Substitutions in a minibinder against a bacterial nucleotidyltransferase

Target, a bacterial nucleotidyltransferase: MIQIPQKEIEALCKKWKIDNLSLFGSALRKDFSEKSDVDLLFTFSKKVRYGFFELSKIQMELEKLLGRNVDLVSKKGIEASRNHLRREEILKSARVIYEER

Starting binder: MKKYTKEQKKIIKEQAKEIVDYFIEKLREKFKGELLKKLVILLRKYFLKQVAKGLLNPDPEVQQATYDRLKYDLKNIENGKYDAVENFLKQ

Co-folded model of the target and the binder:
Amino acid sequence: MIQIPQKEIEALCKKWKIDNLSLFGSALRKDFSEKSDVDLLFTFSKKVRYGFFELSKIQMELEKLLGRNVDLVSKKGIEASRNHLRREEILKSARVIYEER
Amino acid sequence: MKKYTKEQKKIIKEQAKEIVDYFIEKLREKFKGELLKKLVILLRKYFLKQVAKGLLNPDPEVQQATYDRLKYDLKNIENGKYDAVENFLKQ
Repeated sequence: MIQIPQKEIEALCKKWKIDNLSLFGSALRKDFSEKSDVDLLFTFSKKVRYGFFELSKIQMELEKLLGRNVDLVSKKGIEASRNHLRREEILKSARVIYEER
Repeated sequence: MKKYTKEQKKIIKEQAKEIVDYFIEKLREKFKGELLKKLVILLRKYFLKQVAKGLLNPDPEVQQATYDRLKYDLKNIENGKYDAVENFLKQ
């Protein structure tokens, strides 16, 4: 089971104006291993617009905090996806690790 | 569900590399020496990974979002706005 450095995650989310950060996928499963990627679902504040430079920096910071590869998935992207089965499964199973306020 | 074939993934990964090379060429105008060397390493490791992930997802909404982010990044560089790049270079 992955251990979450909660204070550091909270600081990172506040710094980047991330409103919600959640675990999903293999990080929640019994077969999670040291080599497993950590799947994270996120939302940004409506006050920010980020490109790949910011997204890549966020990924770098998260990988450093968690000690493993991170797969970042936008919640807005999942909600807009036409793959309804994948959308429902991810949104249903996601476990919140940070939520603003 | 339909997914890209192995050959299609190879082509898409090459497209992502070409996009990153284009960004490197644009950034050579501003970044020199050691900063440029570090920037190239980080671009090929992290930025490329993000771009490739977006392009490798066959969902049209993910494809559109990927191109919108690339356009946003390029527009900032063309307008001389380097704050995101400078932050990306920080440890």

Every structure here is a computed model, and every outcome is a prediction rather than a measurement.

Variant 1. In the starting binder, our first parent sequence, F47 rests against target F52 and F53, and D59 hydrogen-bonds to target S81. What does F47->Y/D59->N do to predicted affinity? Result: Nothing meaningful, so the parent sequence stands. Y47 keeps both contacts, suggesting that either ring fits, while N59 only grazes target S81 and binder L27 loses target F53.

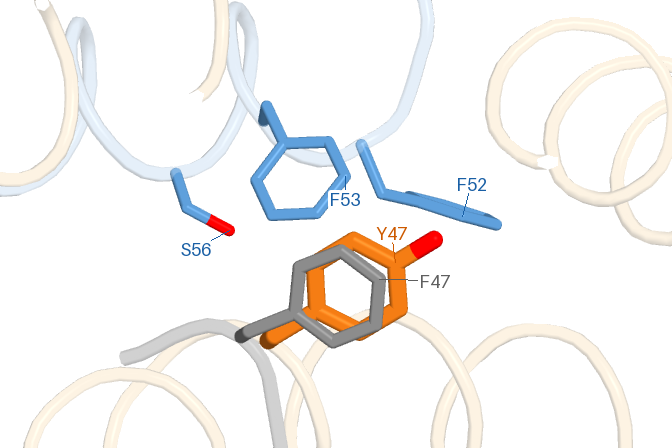
F47->Y, with the old side chain gray, the new one orange, and target F52, F53 and S56 blue. The close-ups each come from a single predicted structure, whose polar contacts are dashed; the text goes by what most predictions agree on, which may be fewer bonds.

Variant 2. Binder L27 touches target F53, and binder F47 touches target F52 and F53. Could L27->Q/F47->R cost the binder some grip? Result: Yes, the predicted grip loosens greatly. The binder cannot be placed reliably, plausibly because polar and charged side chains make poor partners for these nonpolar rings.

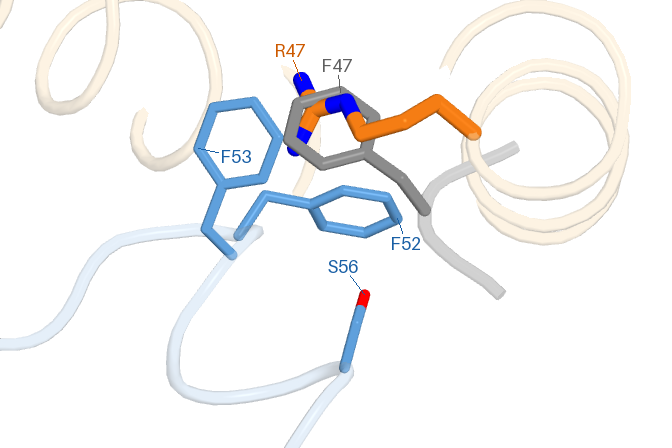
F47->R beside target F52, F53 and S56.

Variant 3. Binder K17 has no lasting target contact, while Y72 lies along target R49, Y50 and G51, hydrogen-bonding to the R49 backbone. Does K17->E/Y72->K weaken or strengthen binding? Result: Neither; predicted binding is steady, and the parent sequence stays. K72 gives up target G51 but forms a salt bridge with target E54, perhaps an even trade.

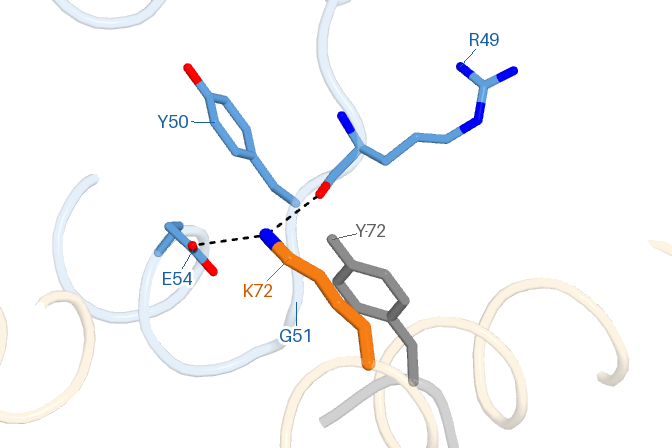
Y72->K beside target R49, Y50, G51 and E54.

Variant 4. Binder L70 sits against target F52, and the backbone of binder N87 hydrogen-bonds to target K57. How does L70->M/N87->D compare with the parent sequence in affinity? Result: It is predicted to fall short. Both new residues keep the old contacts, which leaves the decline unexplained.

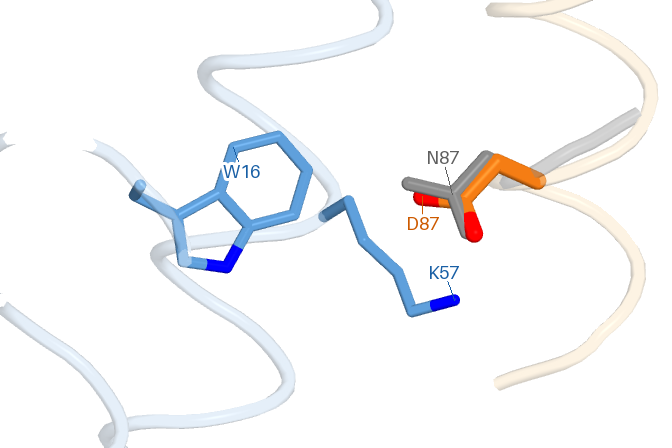
N87->D beside target W16 and K57.

Variant 5. Binder D59 hydrogen-bonds to target S81. Binder D73 touches target G51, F52 and F53 and bonds to the F52 backbone, close to the like charge of target E54. How would you rate D59->L/D73->S against the parent sequence? Result: It is expected to underperform. L59 meets target S81 without a hydrogen bond, S73 keeps the backbone bond but packs only against target F53, and binder Y46 gains target Q59. The lost interactions may outweigh any relief from charge repulsion.

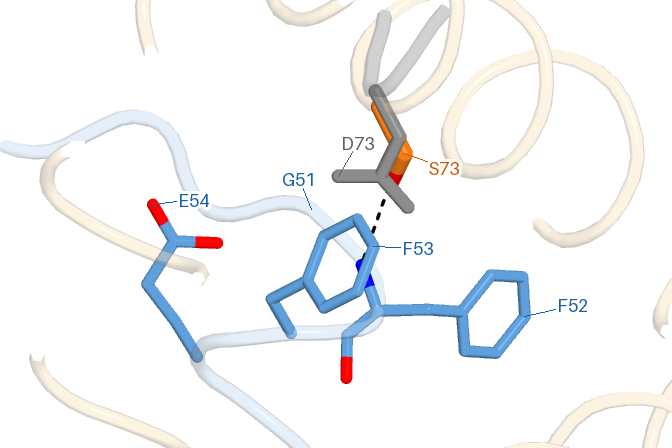
D73->S beside target G51, F52, F53 and E54.

Variant 6. Binder F47 leans on target F52 and F53, and N87 bonds through its backbone to target K57. What does F47->Y/N87->Q do to predicted affinity? Result: It raises it, and this becomes the parent sequence. Y47 holds both rings, while Q87 trades the K57 bond for packing against target W16. The longer glutamine may help through its reach, though neither substitution is tested alone.

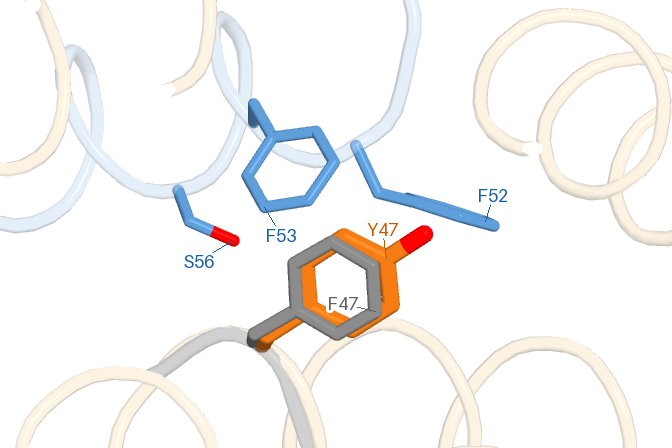
F47->Y beside target F52, F53 and S56.

Variant 7. Binder L27 now only brushes target F53, while Y72 spans target R49, Y50 and G51 and bonds to the R49 backbone. Could L27->V/Y72->E loosen the binder's grip? Result: Yes, the modelled grip loosens sharply. V27 has no stable target contact. E72 forms a salt bridge with target R49 but loses Y50, G51 and the backbone bond, suggesting that this charge pair cannot replace a broad hold on the loop.

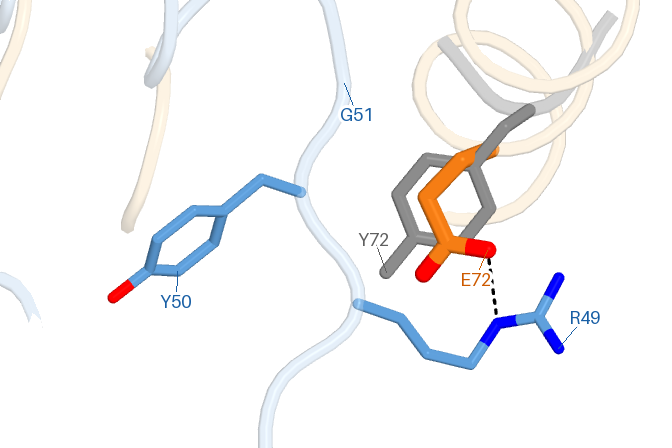
Y72->E beside target R49, Y50 and G51.

Variant 8. Binder Q50 touches target F52 and hydrogen-bonds to target Q59, and binder E61 rests on target A80. Does Q50->N/E61->Y weaken or strengthen binding? Result: Predicted binding strengthens, and both substitutions join the parent sequence. N50 adds a hydrogen bond to target S56, and Y61 spreads over target K76, G77 and A80, though binder Y72 loses target G51. The shorter amide's extra bond, the ring's broader surface, or both may be responsible.

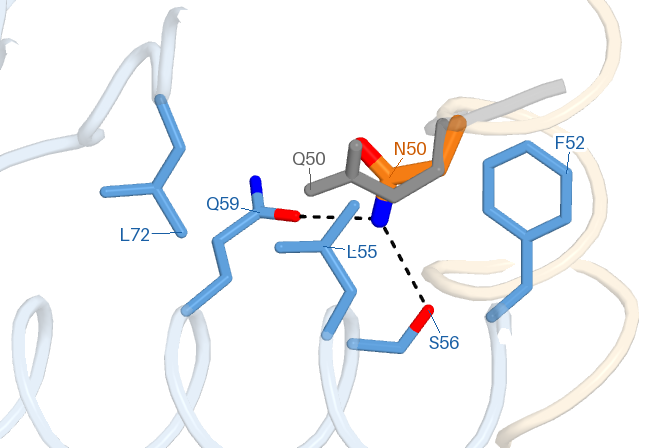
Q50->N beside target F52, S56 and Q59.

Variant 9. Binder K49 scarcely reaches target Q59, while D73 touches target G51 and F53 and bonds to the target F52 backbone. How would you judge K49->A/D73->E against the parent sequence? Result: It is predicted to do far worse. A49 makes no lasting contact. E73 adds a bond to the target F53 backbone, but binder R69 and Y72 lose their backbone bonds to target Y50 and R49, respectively. The longer acid may push its neighbors off the loop.

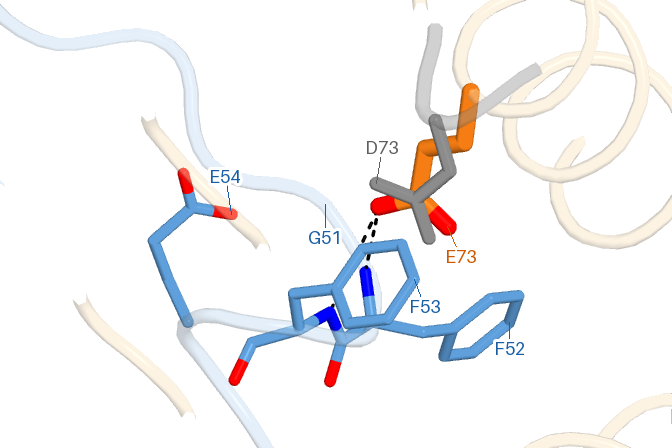
D73->E beside target G51, F52, F53 and E54.

Variant 10. Binder V51 touches target F52, while R69 lies over target G51 and F52 and bonds to the target Y50 backbone. What does V51->T/R69->S do to computed affinity? Result: It lowers it. T51 only skims target F52, and S69 retains that ring alone, although binder Y72 regains target G51. Threonine's polarity and serine's short reach could each contribute.

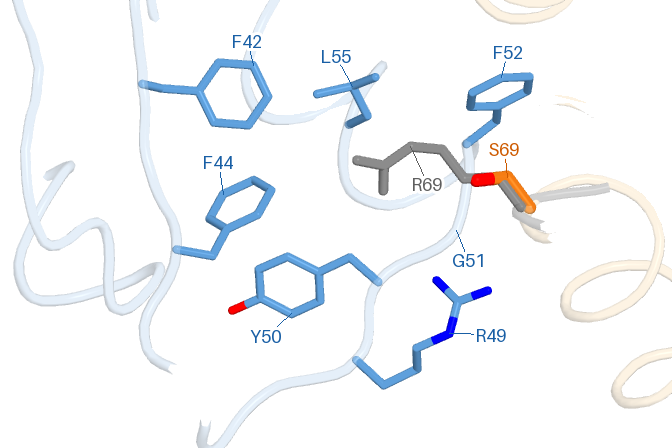
R69->S beside target Y50, G51, F52 and L55.

Variant 11. Binder L42 meets target M60, and R69 holds target G51, F52 and the Y50 backbone. Could L42->T/R69->H cost the binder some grip? Result: Yes, the predicted grip is much looser. Both new residues keep those contacts, and H69 even adds target L55, so the contacts do not account for the loss.

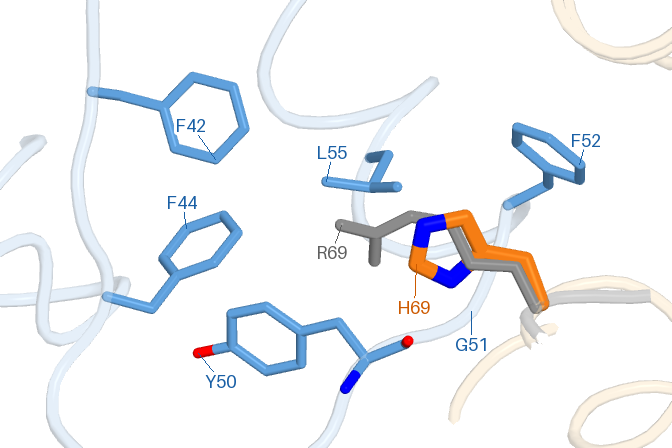
R69->H beside target Y50, G51, F52 and L55.

Variant 12. Binder L43 presses against target F53, and binder L70 against target F52. Does L43->H/L70->E weaken or strengthen binding? Result: Predicted binding weakens severely. No dependable arrangement of the complex emerges. A likely reason is the cost of stripping water from polar or charged groups to set them against phenylalanines.

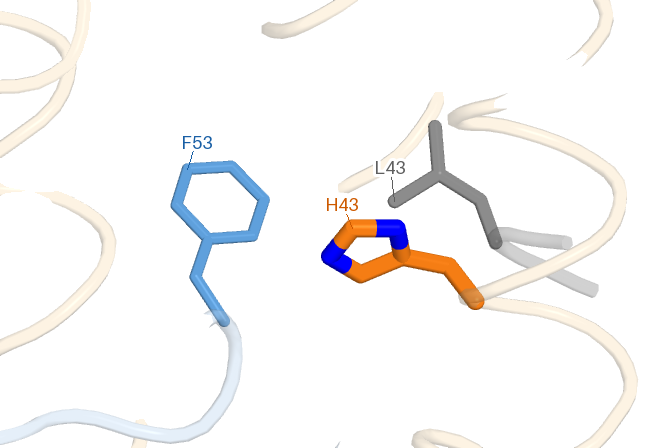
L43->H beside target F53.

Variant 13. Binder P60 hardly meets target R82, and A84 rests on target E54. Can you tell how P60->M/A84->Q compares with the parent sequence? Result: Predicted affinity matches closely, and neither substitution is kept. The new methionine finds no steady partner and Q84 shifts to target F53, while binder Y46 gains target Q59 and binder L42 loses target M60. These changes may be minor, or may cancel.

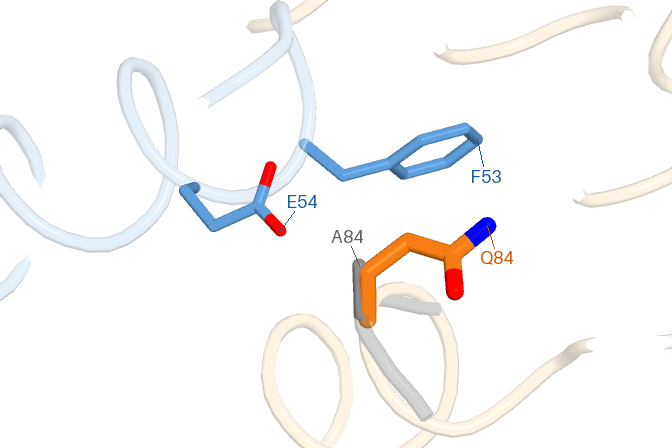
A84->Q beside target F53 and E54.

Variant 14. Binder N50 bonds to target S56 and Q59, binder R69 bonds to the target Y50 backbone, and both touch target F52. How would you evaluate N50->Y/R69->E? Result: It is expected to fall far below the parent sequence. The modelled complex is too uncertain to supply contacts. A bulky ring replacing a compact amide could spoil the fit, as could the charge reversal.

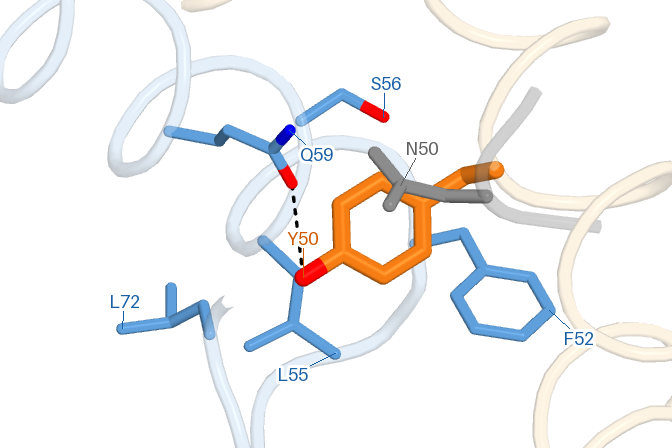
N50->Y beside target F52, S56 and Q59.

Variant 15. Binder D73 meets target G51, F53 and the F52 backbone, and the backbone of binder K90 bonds to target K57. What does D73->E/K90->H do to predicted affinity? Result: It lowers it steeply. H90 keeps its bond and E73 adds one to the target F53 backbone, but binder Y72 loses target Y50 and its bond to target R49. The resemblance to variant 9 casts suspicion on glutamate's extra length.

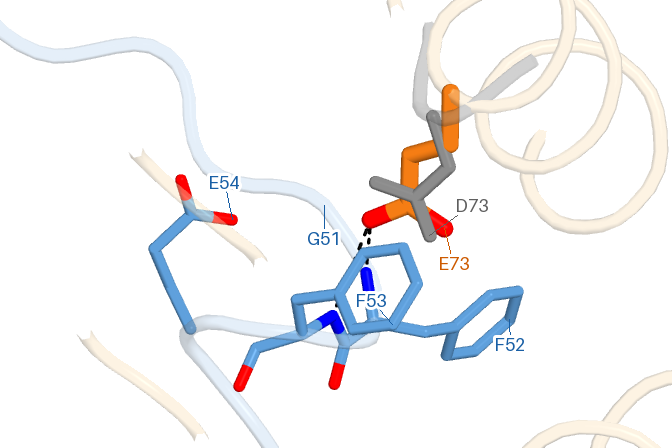
D73->E beside target G51, F52, F53 and E54.

Variant 16. Binder Y46 lies on target M60, while N50 touches target F52 and bonds to target S56 and Q59. Could Y46->R/N50->S cost some grip? Result: Yes, the modelled grip loosens. R46 adds a salt bridge with target E63, but S50 loses target Q59 and binder F88 loses target K57. Serine may be too short to serve both hydrogen-bond partners.

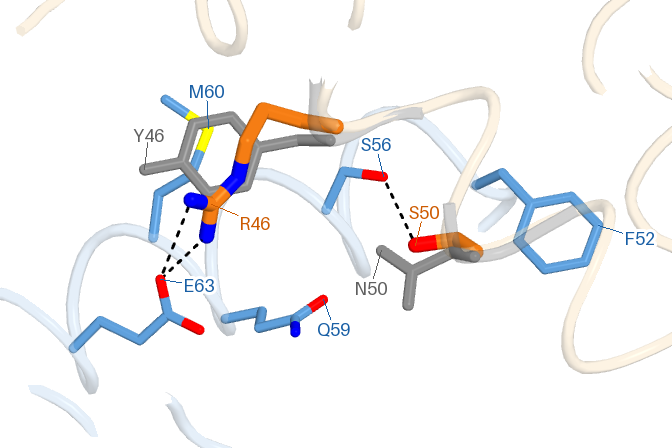
Y46->R/N50->S beside target F52, S56, Q59, M60 and E63.

Variant 17. Binder D59 bonds to target S81, while Y72 lies against target R49 and Y50 and bonds to the R49 backbone. Does D59->N/Y72->K weaken or strengthen binding? Result: Predicted binding strengthens, giving a new parent sequence. N59 switches to the target G77 backbone, and K72 keeps the loop contacts while adding a salt bridge with target E54. Binder Y46 gains target Q59 and E63, and binder A84 loses target E54. Each substitution appears in an earlier neutral pair, so the benefit may depend on combining them or on the altered parent sequence.

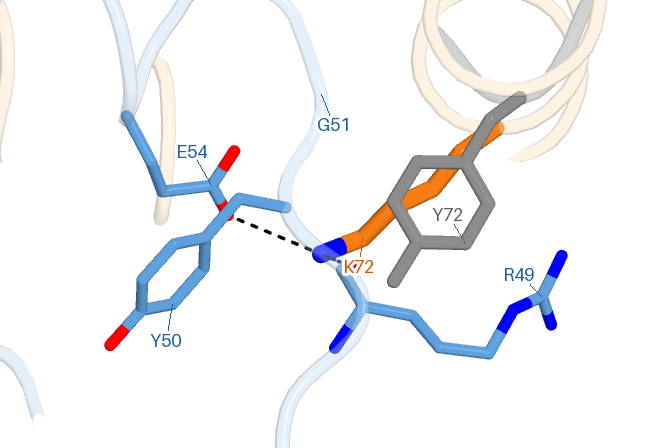
Y72->K beside target R49, Y50, G51 and E54.

Variant 18. Binder L70 touches target F52, and binder V85 touches target F53. How does L70->F/V85->L measure up to the parent sequence? Result: Its predicted affinity falls far short. F70 hardly reaches target F52, while L85 stays on target F53. Binder F23 and A84 regain contacts, but binder K72 loses target Y50 and binder Q87 loses target W16. The extra bulk probably disturbs a close fit.

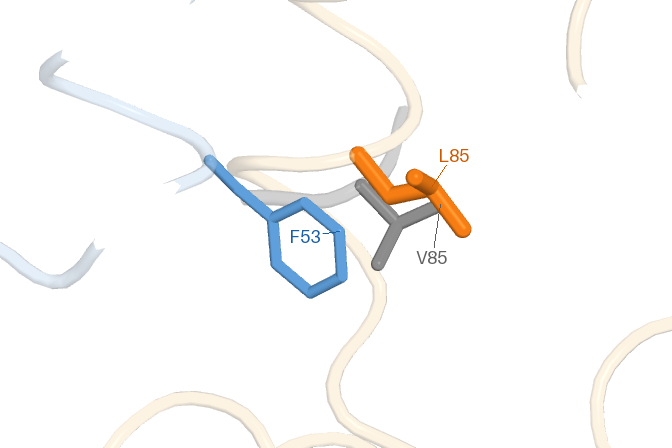
V85->L beside target F53.

The best design is variant 17, which carries F47->Y/Q50->N/D59->N/E61->Y/Y72->K/N87->Q. It is predicted to bind far better than the starting binder, with a confidently modelled interface.

Final sequence: MKKYTKEQKKIIKEQAKEIVDYFIEKLREKFKGELLKKLVILLRKYYLKNVAKGLLNPNPYVQQATYDRLKKDLKNIENGKYDAVEQFLKQ

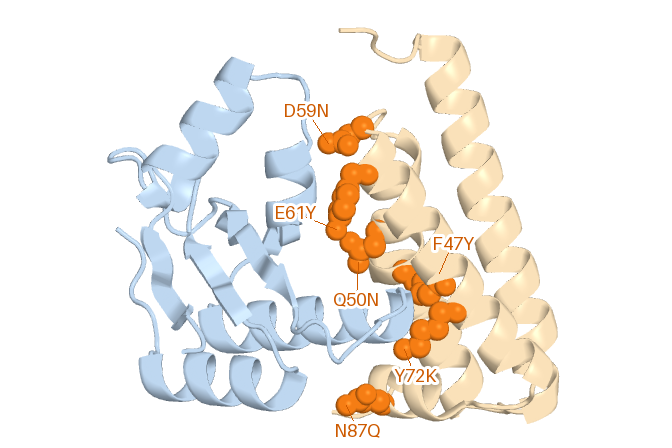
The final complex, with the target pale blue, the binder pale orange, and side chains that differ from the start as orange spheres.

What, then, does this target want? The predictions favor a close-fitting, largely nonpolar cradle for target F52 and F53, supplied by binder L43, Y47, V51, T66, L70, I77, V85 and F88. They also favor hydrogen bonds to the target backbone at R49, Y50 and F52, made by the binder's long K72 and R69 and its short D73, with K72 also pairing with target E54.

Around that center, the favored binder has a compact amide at 50 for target S56 and Q59, and aromatic rings at 46 for target M60 and at 61 for target K76, G77 and A80. It has asparagine at 59 for the target G77 backbone and glutamine at 87 for target W16.

The predictions argue against charged or strongly polar replacements in the cradle, extra bulk at binder 70 and 85 together, replacing binder R69, and glutamate at binder 72 or 73. A new salt bridge or hydrogen bond is no guarantee of improvement when existing contacts are lost. Because every variant changes two residues, these preferences for single positions remain inferences.